Engineer: The target is the Rap1a immunity protein domain-containing protein from Bradyrhizobium sediminis: MAKPLRLVLAAMISITFSGSVVRAEKVSEVLARTPKKTADFVAYCTDHFGDCRTIIISVDIEHLAESKPHVCTIRSKNNDVATKSIVGWLAQHKEIHGKPTRAGIGAAIKALWPC

The starting nanobody, numbered sequentially along its chain, is: QVQLVESGGGLVQAGGSLRLSCAASGLTFSDYDMGWFRQAPGKEREFVAAIFNIDFTYYADSVKGRFTISRDNSKNTQYLQMNSLKPEDTAVYYCAASVLYSGLLRGNPDYWGQGTQVTVSS

Co-folded model of the target and the binder:
């Protein structure tokens, strides 16, 4: 153990403490709950904004880290604003609702921050 | 006016551990994504780890499972715990800060520290 804590890092909506760390729920646990289809993800975001923000930002980070050549990425200093913009765009674009959540997020990012 | 100051580097035997610190002044940590890069002699500077504003961490494949990044926003300090060190980890380690995480991941952060030497002997 590490004790309890299958733990280690990362409060999002939850506040955490600990002497070098914390808490609470890891980002990996949040990502494991990501709805597979975009429509389900949009619905999920209504009641789980913190998870939604974590999923969106983490997906963009992972896509950036894996991509060659460079891809479009979020260019907002405020993750809450970026999250709300992406979810709003997804809600208005039913044509993407049947696609995997990661593809939906990617489409929204390209539309909101064209490269 | 922004300064990032690394500390905690040194000489350690393979298999050992070391903890780096990076203290910042002139910025508020909670507004920035933070990271570590390293540069071995004759090589390009490479990404090591980042801790993002959403408390998400990301590691280069070469250090996953051995290194842990963390931050203490109340102290404006980030840390890199390095375990199971290998001679290949020998490098100058740099603290980095960026308003956009794309700056960290593309190797173009807003600010760099001066670097601290880590040497892992066989």
């Amino acid at each position: 153990m590490a004790k309890p804590l299958r733990l280690v890092l990362a409060a999002m909506i939850s506040i955490t403490f600990s002497g070098s760390v914390v808490r609470a729920e890891k980002v990996s646990e949040v990502l494991a709950r990501t709805p597979k289809k975009t429509a389900d993800f949009v619905a999920y975001c209504t009641d789980h904004f913190g998870d939604c923000r974590t999923i969106i930002i983490s997906v963009d980070i992972e896509h950036l880290a894996e991509s060659k050549p460079h891809v479009c990425t979020i260019r907002s200093k405020n993750n809450d604003v970026a999250t709300k913009s992406i979810v709003g765009w997804l809600a208005q674009h039913k044509e993407i609702h049947g696609k995997p959540t990661r593809a939906g997020i990617g489409a929204a990012i390209k539309a909101l921050w064209p490269c | 006016q922004v300064q990032l100051v690394e500390s905690g580097g040194g000489l350690v035997q393979a298999g050992g551990s070391l903890r780096l610190s990076c203290a910042a002044s002139g910025l508020t940590f909670s507004d920035y994504d933070m990271g570590w890069f390293r540069q071995a002699p004759g090589k390009e500077r490479e990404f090591v780890a980042a801790i993002f504003n959403i408390d998400f961490t990301y590691y280069a494949d070469s250090v996953k499972g051995r290194f842990t990044i963390s931050r203490d926003n109340s102290k404006n300090t980030q840390y890199l715990q390095m375990n199971s060190l290998k001679p290949e980890d020998t490098a100058v380690y740099y603290c980095a800060a960026s308003v956009l995480y794309s700056g960290l991941l593309r190797g173009n952060p807003d600010y760099w520290g001066q670097g601290t030497q880590v040497t892992v002997s066989s």

Analyst: All structures here are computer models, and the effects on binding are predicted from them, not measured.

Engineer: What happens with Ile54His in the nanobody's CDR2 and Arg106Trp in CDR3?

Analyst: That mutant underperforms the starting design in silico. Ile54 lies against the target's Ile57, whereas histidine finds no lasting partner. Trp106 rests on target Leu64, which arginine only grazes, and the pose moves. Losing a hydrophobic contact may be the cost, but the swaps cannot be separated. The starting design remains the incumbent.

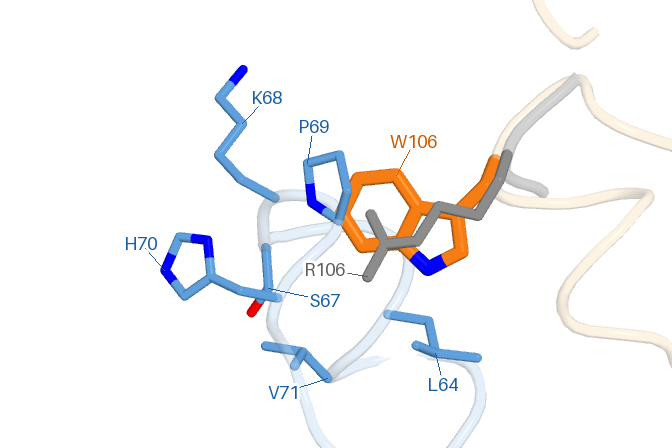
Arg106Trp near target Leu64 and Val71, with the old side chain gray, the new one orange and target residues blue. Dashes in these pictures mark polar contacts in a single prediction; the discussion ignores those that don't recur across predictions.

Engineer: What about Phe56Leu in CDR2 with Asn108Arg in CDR3?

Analyst: The pair is superior by the score and becomes the incumbent. Phe56 meets target Val27, Ser58 and Ile61; in a shifted pose, leucine keeps Val27 and Ser58. Neither residue at 108 has a stable contact. A smaller hydrophobic side chain may fit better at 56, though either swap could be responsible.

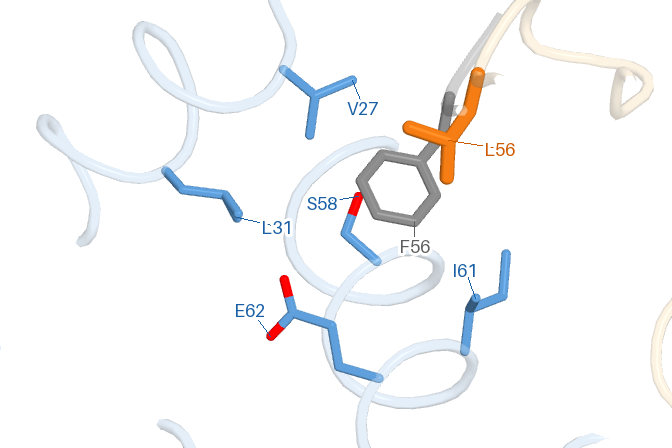
Phe56Leu beside target Val27, Ser58 and Ile61.

Engineer: And Ile54Tyr with Tyr58Val, both in CDR2?

Analyst: They are predicted to destabilize the complex severely, and no reliable binding arrangement emerges. In the incumbent, Ile54 touches target Ile57 and Asn79, while Tyr58 covers target Ala65. Tyrosine could crowd the first site, or valine could fall short of the second.

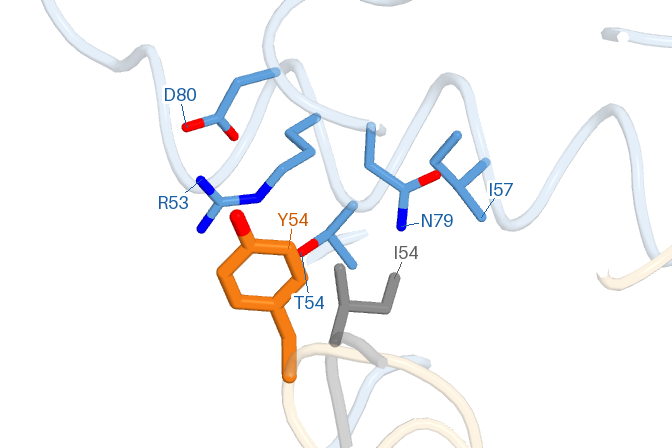
Ile54Tyr, overlaid on the incumbent's pose, near target Ile57 and Asn79.

Engineer: How does Gly103Glu in CDR3 fare?

Analyst: The score is essentially unchanged, so the incumbent stays. Neither residue engages the target steadily, although the neighboring Ser102 gains contact with target Leu64. An added charge seems tolerable this far from the target's surface.

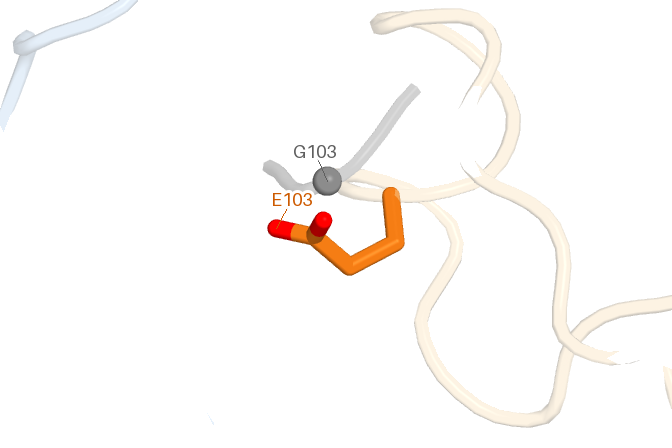
Gly103Glu, with no target residue close enough to draw.

Engineer: What does Leu105Lys, in the same loop, do?

Analyst: It is far inferior by the score, and the model cannot place the nanobody with confidence. Leu105 sits against Ile61 and Leu64 on a target helix. Lysine would bring a charge onto that nonpolar patch, a likely reason for the drop.

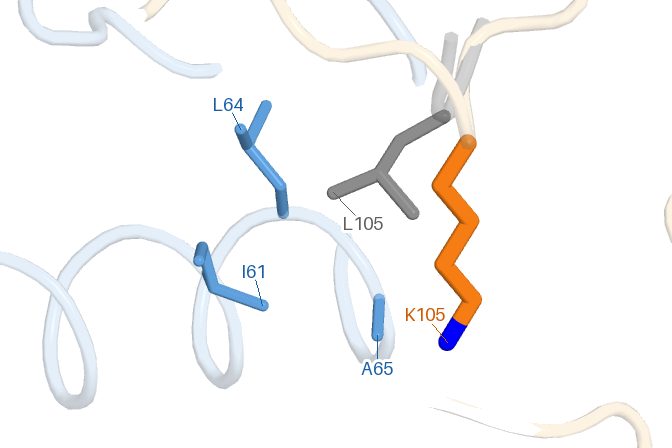
Leu105Lys, overlaid on the incumbent's pose, by target Ile61, Leu64 and Ala65.

Engineer: How about Phe29Ile in CDR1 with Asp55Gly in CDR2?

Analyst: This mutant outperforms the incumbent in silico and replaces it. Position 29 has no steady contact before or after. Asp55 has none either, while glycine just brushes target Val27, and the nanobody's Leu105 picks up target Ala65. These small changes explain little. Glycine may let CDR2 turn more easily, but neither swap is tested alone.

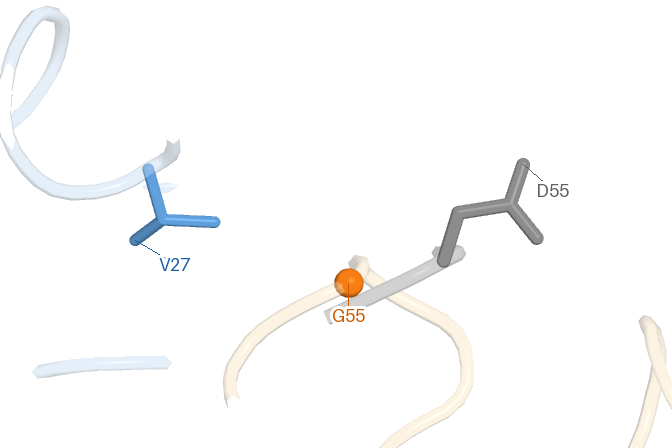
Asp55Gly near target Val27.

Engineer: What comes of Gly55Arg and Leu56Thr in CDR2?

Analyst: The predicted complex is strongly destabilized, with no trustworthy pose. In the current incumbent, Gly55 skims target Val27, and Leu56 nestles against Val27, Ser58 and Ile61. Arginine adds bulk and charge, while threonine offers less nonpolar surface; either might disrupt the fit.

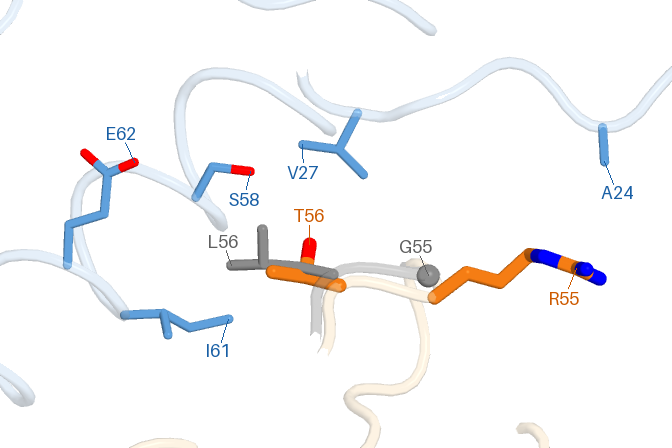
Gly55Arg and Leu56Thr near target Val27, Ser58 and Ile61.

Engineer: And Phe52Trp with Leu56Phe, also in CDR2?

Analyst: They underperform by a wide margin in silico, leaving the pose uncertain. The incumbent's Phe52 and Leu56 both touch target Ile61, so enlarging both may overfill that space. The starting design accommodates Phe56, so that ring is not excluded in every setting.

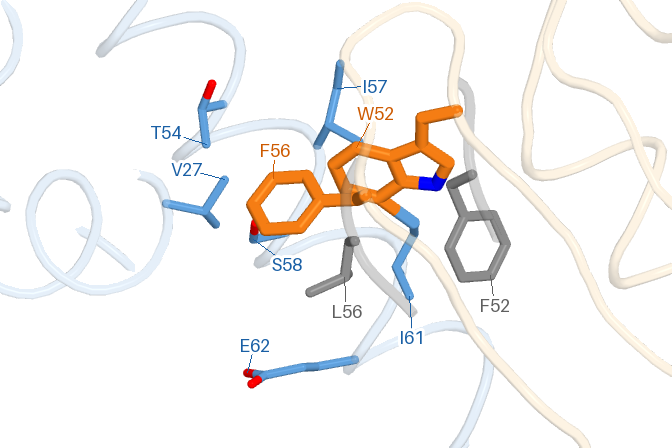
Phe52Trp and Leu56Phe around target Val27, Ile57 and Ile61.

Engineer: What is the effect of Arg106Gly in CDR3?

Analyst: By the score it is about level, and arginine is retained. Arg106 donates a hydrogen bond to the backbone of target Val71, whereas glycine makes no lasting contact. The bond appears dispensable, perhaps because water can satisfy the same groups.

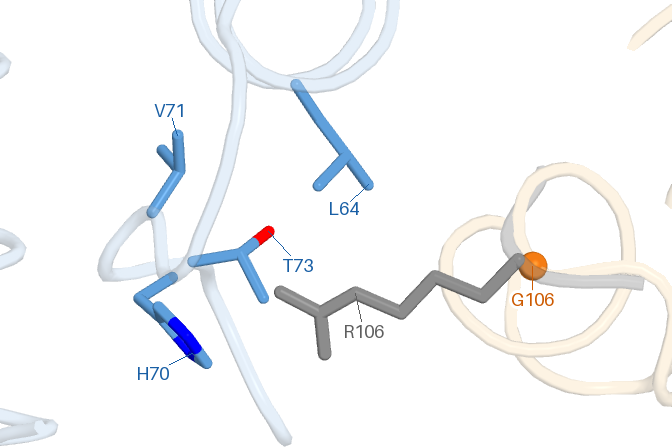
Arg106Gly near target Leu64 and Val71.

Engineer: How do Leu56Glu in CDR2 and Leu100Phe in CDR3 compare with the incumbent?

Analyst: Together they are much inferior by the score and yield no dependable pose. Leu56 lies on target Val27, Ser58 and Ile61, and Leu100 leans on target Lys77. Burying a carboxylate at that largely nonpolar first site is plausibly costly, though the ring at 100 may contribute.

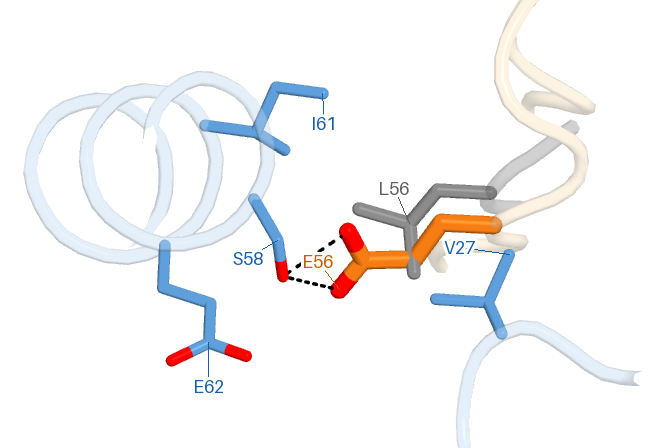
Leu56Glu beside target Val27, Ser58, Ile61 and Glu62.

Engineer: What about Tyr58Asp in CDR2?

Analyst: On its own it is predicted to destabilize the complex greatly, and the nanobody's placement becomes unreliable. Tyr58 covers target Ala65, and short, charged aspartate is a poor substitute for that ring. Valine here also belongs to a much poorer mutant, which suggests the position needs a broad side chain.

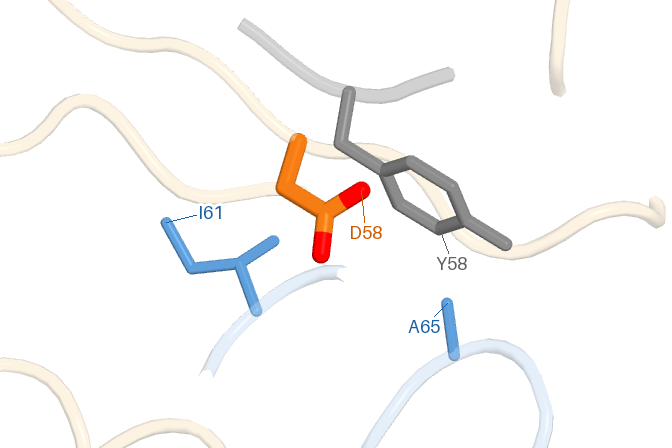
Tyr58Asp near target Ile61 and Ala65.

Engineer: And Tyr101Ser in CDR3?

Analyst: It roughly ties in silico, so tyrosine stays. Tyr101 spans target Ile57, Asp60, Ile61 and Leu64 and hydrogen-bonds to Asp60; serine hardly reaches them. The pose adjusts: the nanobody's Ile54 gains target Thr54 and Ser102 gains target Leu64, while Leu105 leaves target Ala65. The new contacts may compensate, so a residue with extensive contacts need not be essential.

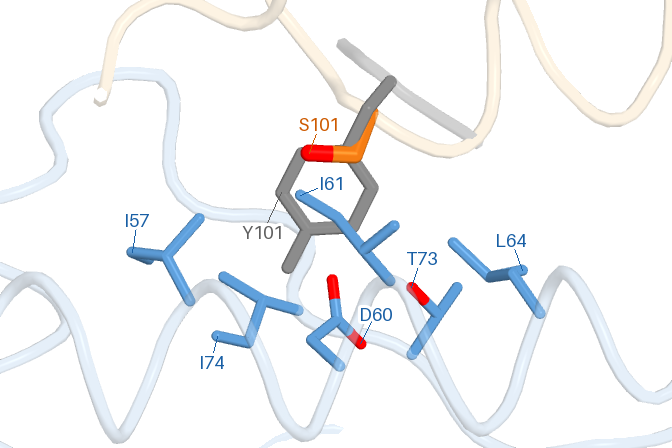
Tyr101Ser facing target Ile57, Asp60, Ile61 and Leu64.

Engineer: What happens with Leu100Gln in CDR3?

Analyst: It is predicted to stabilize the complex and becomes the incumbent. Leu100 presses on target Lys77, which glutamine only grazes. As the pose shifts, the nanobody's Gly55 forms a backbone hydrogen bond with target Glu25. Leu56 trades target Ser58 and Ile61 for Glu25 and Thr54, and Ile54 also leaves Ser58. The benefit may be indirect, with a looser CDR3 contact letting CDR2 settle against the target's backbone.

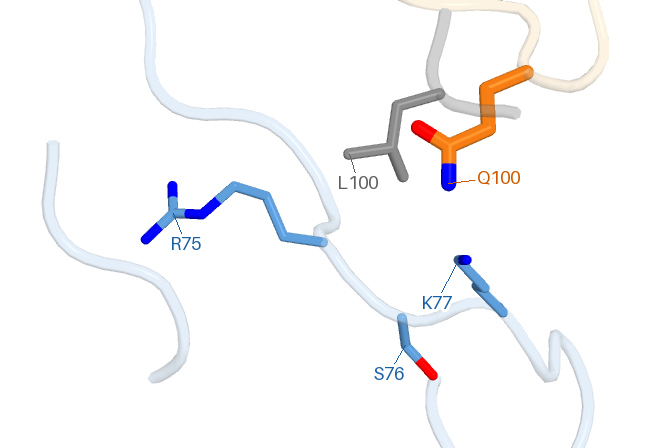
Leu100Gln near target Arg75, Ser76 and Lys77.

Engineer: How about Phe52Gly with Leu56Phe in CDR2?

Analyst: That mutant heavily underperforms in silico, without a convincing pose. Glycine removes the ring that covers target Ile61, while phenylalanine replaces a leucine now seated against target Glu25, Val27 and Thr54. A gap at one site or crowding at the other could explain it.

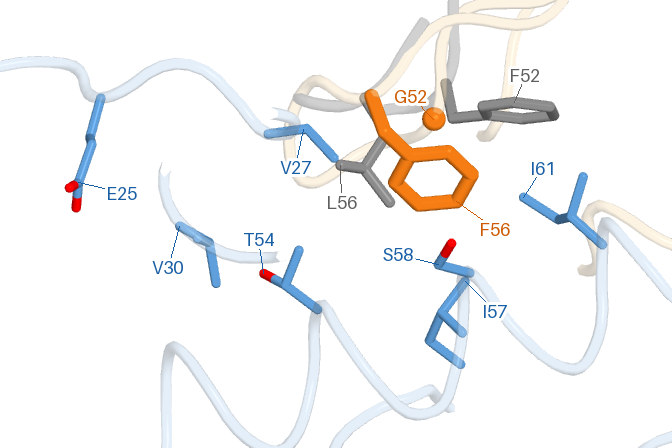
Phe52Gly and Leu56Phe near target Glu25, Val27, Thr54 and Ile61.

Engineer: And Phe52Trp in CDR2 with Ser102Trp in CDR3?

Analyst: The combination is far inferior by the score. Trp52 still meets target Ile61, as phenylalanine does. Ser102 lightly touches target Leu64 and Thr73, and tryptophan only skims Leu64, Ile74 and Ser76. The pose moves, separating the nanobody's Leu56 from target Glu25, Tyr59 from target Lys26 and Tyr101 from target Leu64. Either larger ring may be pushing the nanobody out of position.

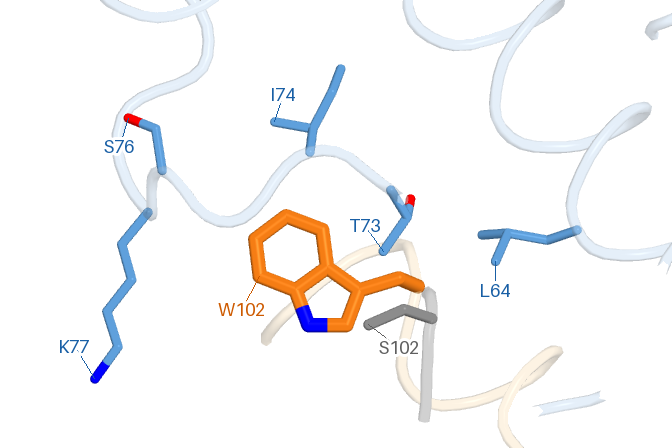
Ser102Trp near target Leu64, Thr73, Ile74 and Ser76.

Engineer: What does Leu56Thr in CDR2 do alone?

Analyst: It sharply destabilizes the modelled complex. Where leucine lies against target Glu25, Val27 and Thr54, threonine scarcely reaches Val27. The pose shifts, and backbone hydrogen bonds disappear between the nanobody's Gly55 and target Glu25, and between its Thr57 and target Glu25 and Val27. Leucine's longer hydrophobic side chain seems to hold that backbone pairing in place.

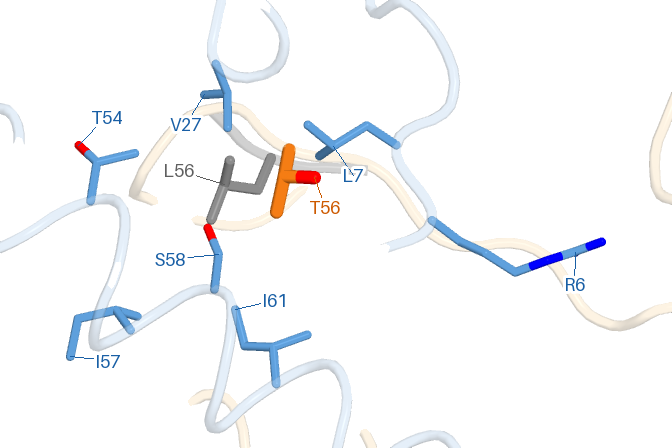
Leu56Thr near target Val27, Thr54 and Ile57.

Engineer: Which design is best overall?

Analyst: The incumbent, carrying Phe29Ile, Asp55Gly, Phe56Leu, Leu100Gln and Asn108Arg. It far outperforms the start in silico, and its interface is predicted with confidence. Its sequence is: QVQLVESGGGLVQAGGSLRLSCAASGLTISDYDMGWFRQAPGKEREFVAAIFNIGLTYYADSVKGRFTISRDNSKNTQYLQMNSLKPEDTAVYYCAASVQYSGLLRGRPDYWGQGTQVTVSS

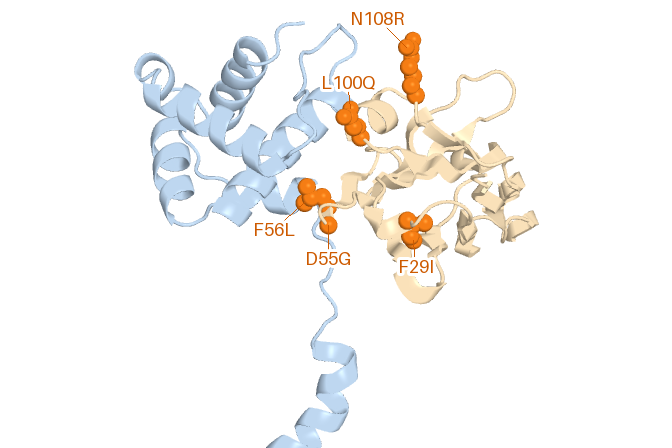
The final complex, with the target pale blue, the nanobody pale orange and side chains that differ from the start as orange spheres.

Engineer: So what does this target want from a binder?

Analyst: The predictions favor hydrophobic cover for the target helix bearing Ile57, Ile61, Leu64 and Ala65, together with backbone pairing to target Glu25 and Val27. In the nanobody, Gly55 and Thr57 supply that pairing, flanked by Ile51 on target Ala24 and Tyr59 on target Lys26. Single swaps give the clearest support for leucine at 56, tyrosine's broad ring at 58, nonpolar leucine at 105 and polar glutamine at 100. Phe52 and Ile54 also look worth keeping, though they change only in paired swaps. Positions 101, 103 and 106 tolerate the replacements tried, without gain. The predictions argue against charge at 58, 105 and probably 56, against a short polar side chain at 56 and, less certainly, against tryptophan at 52 or 102.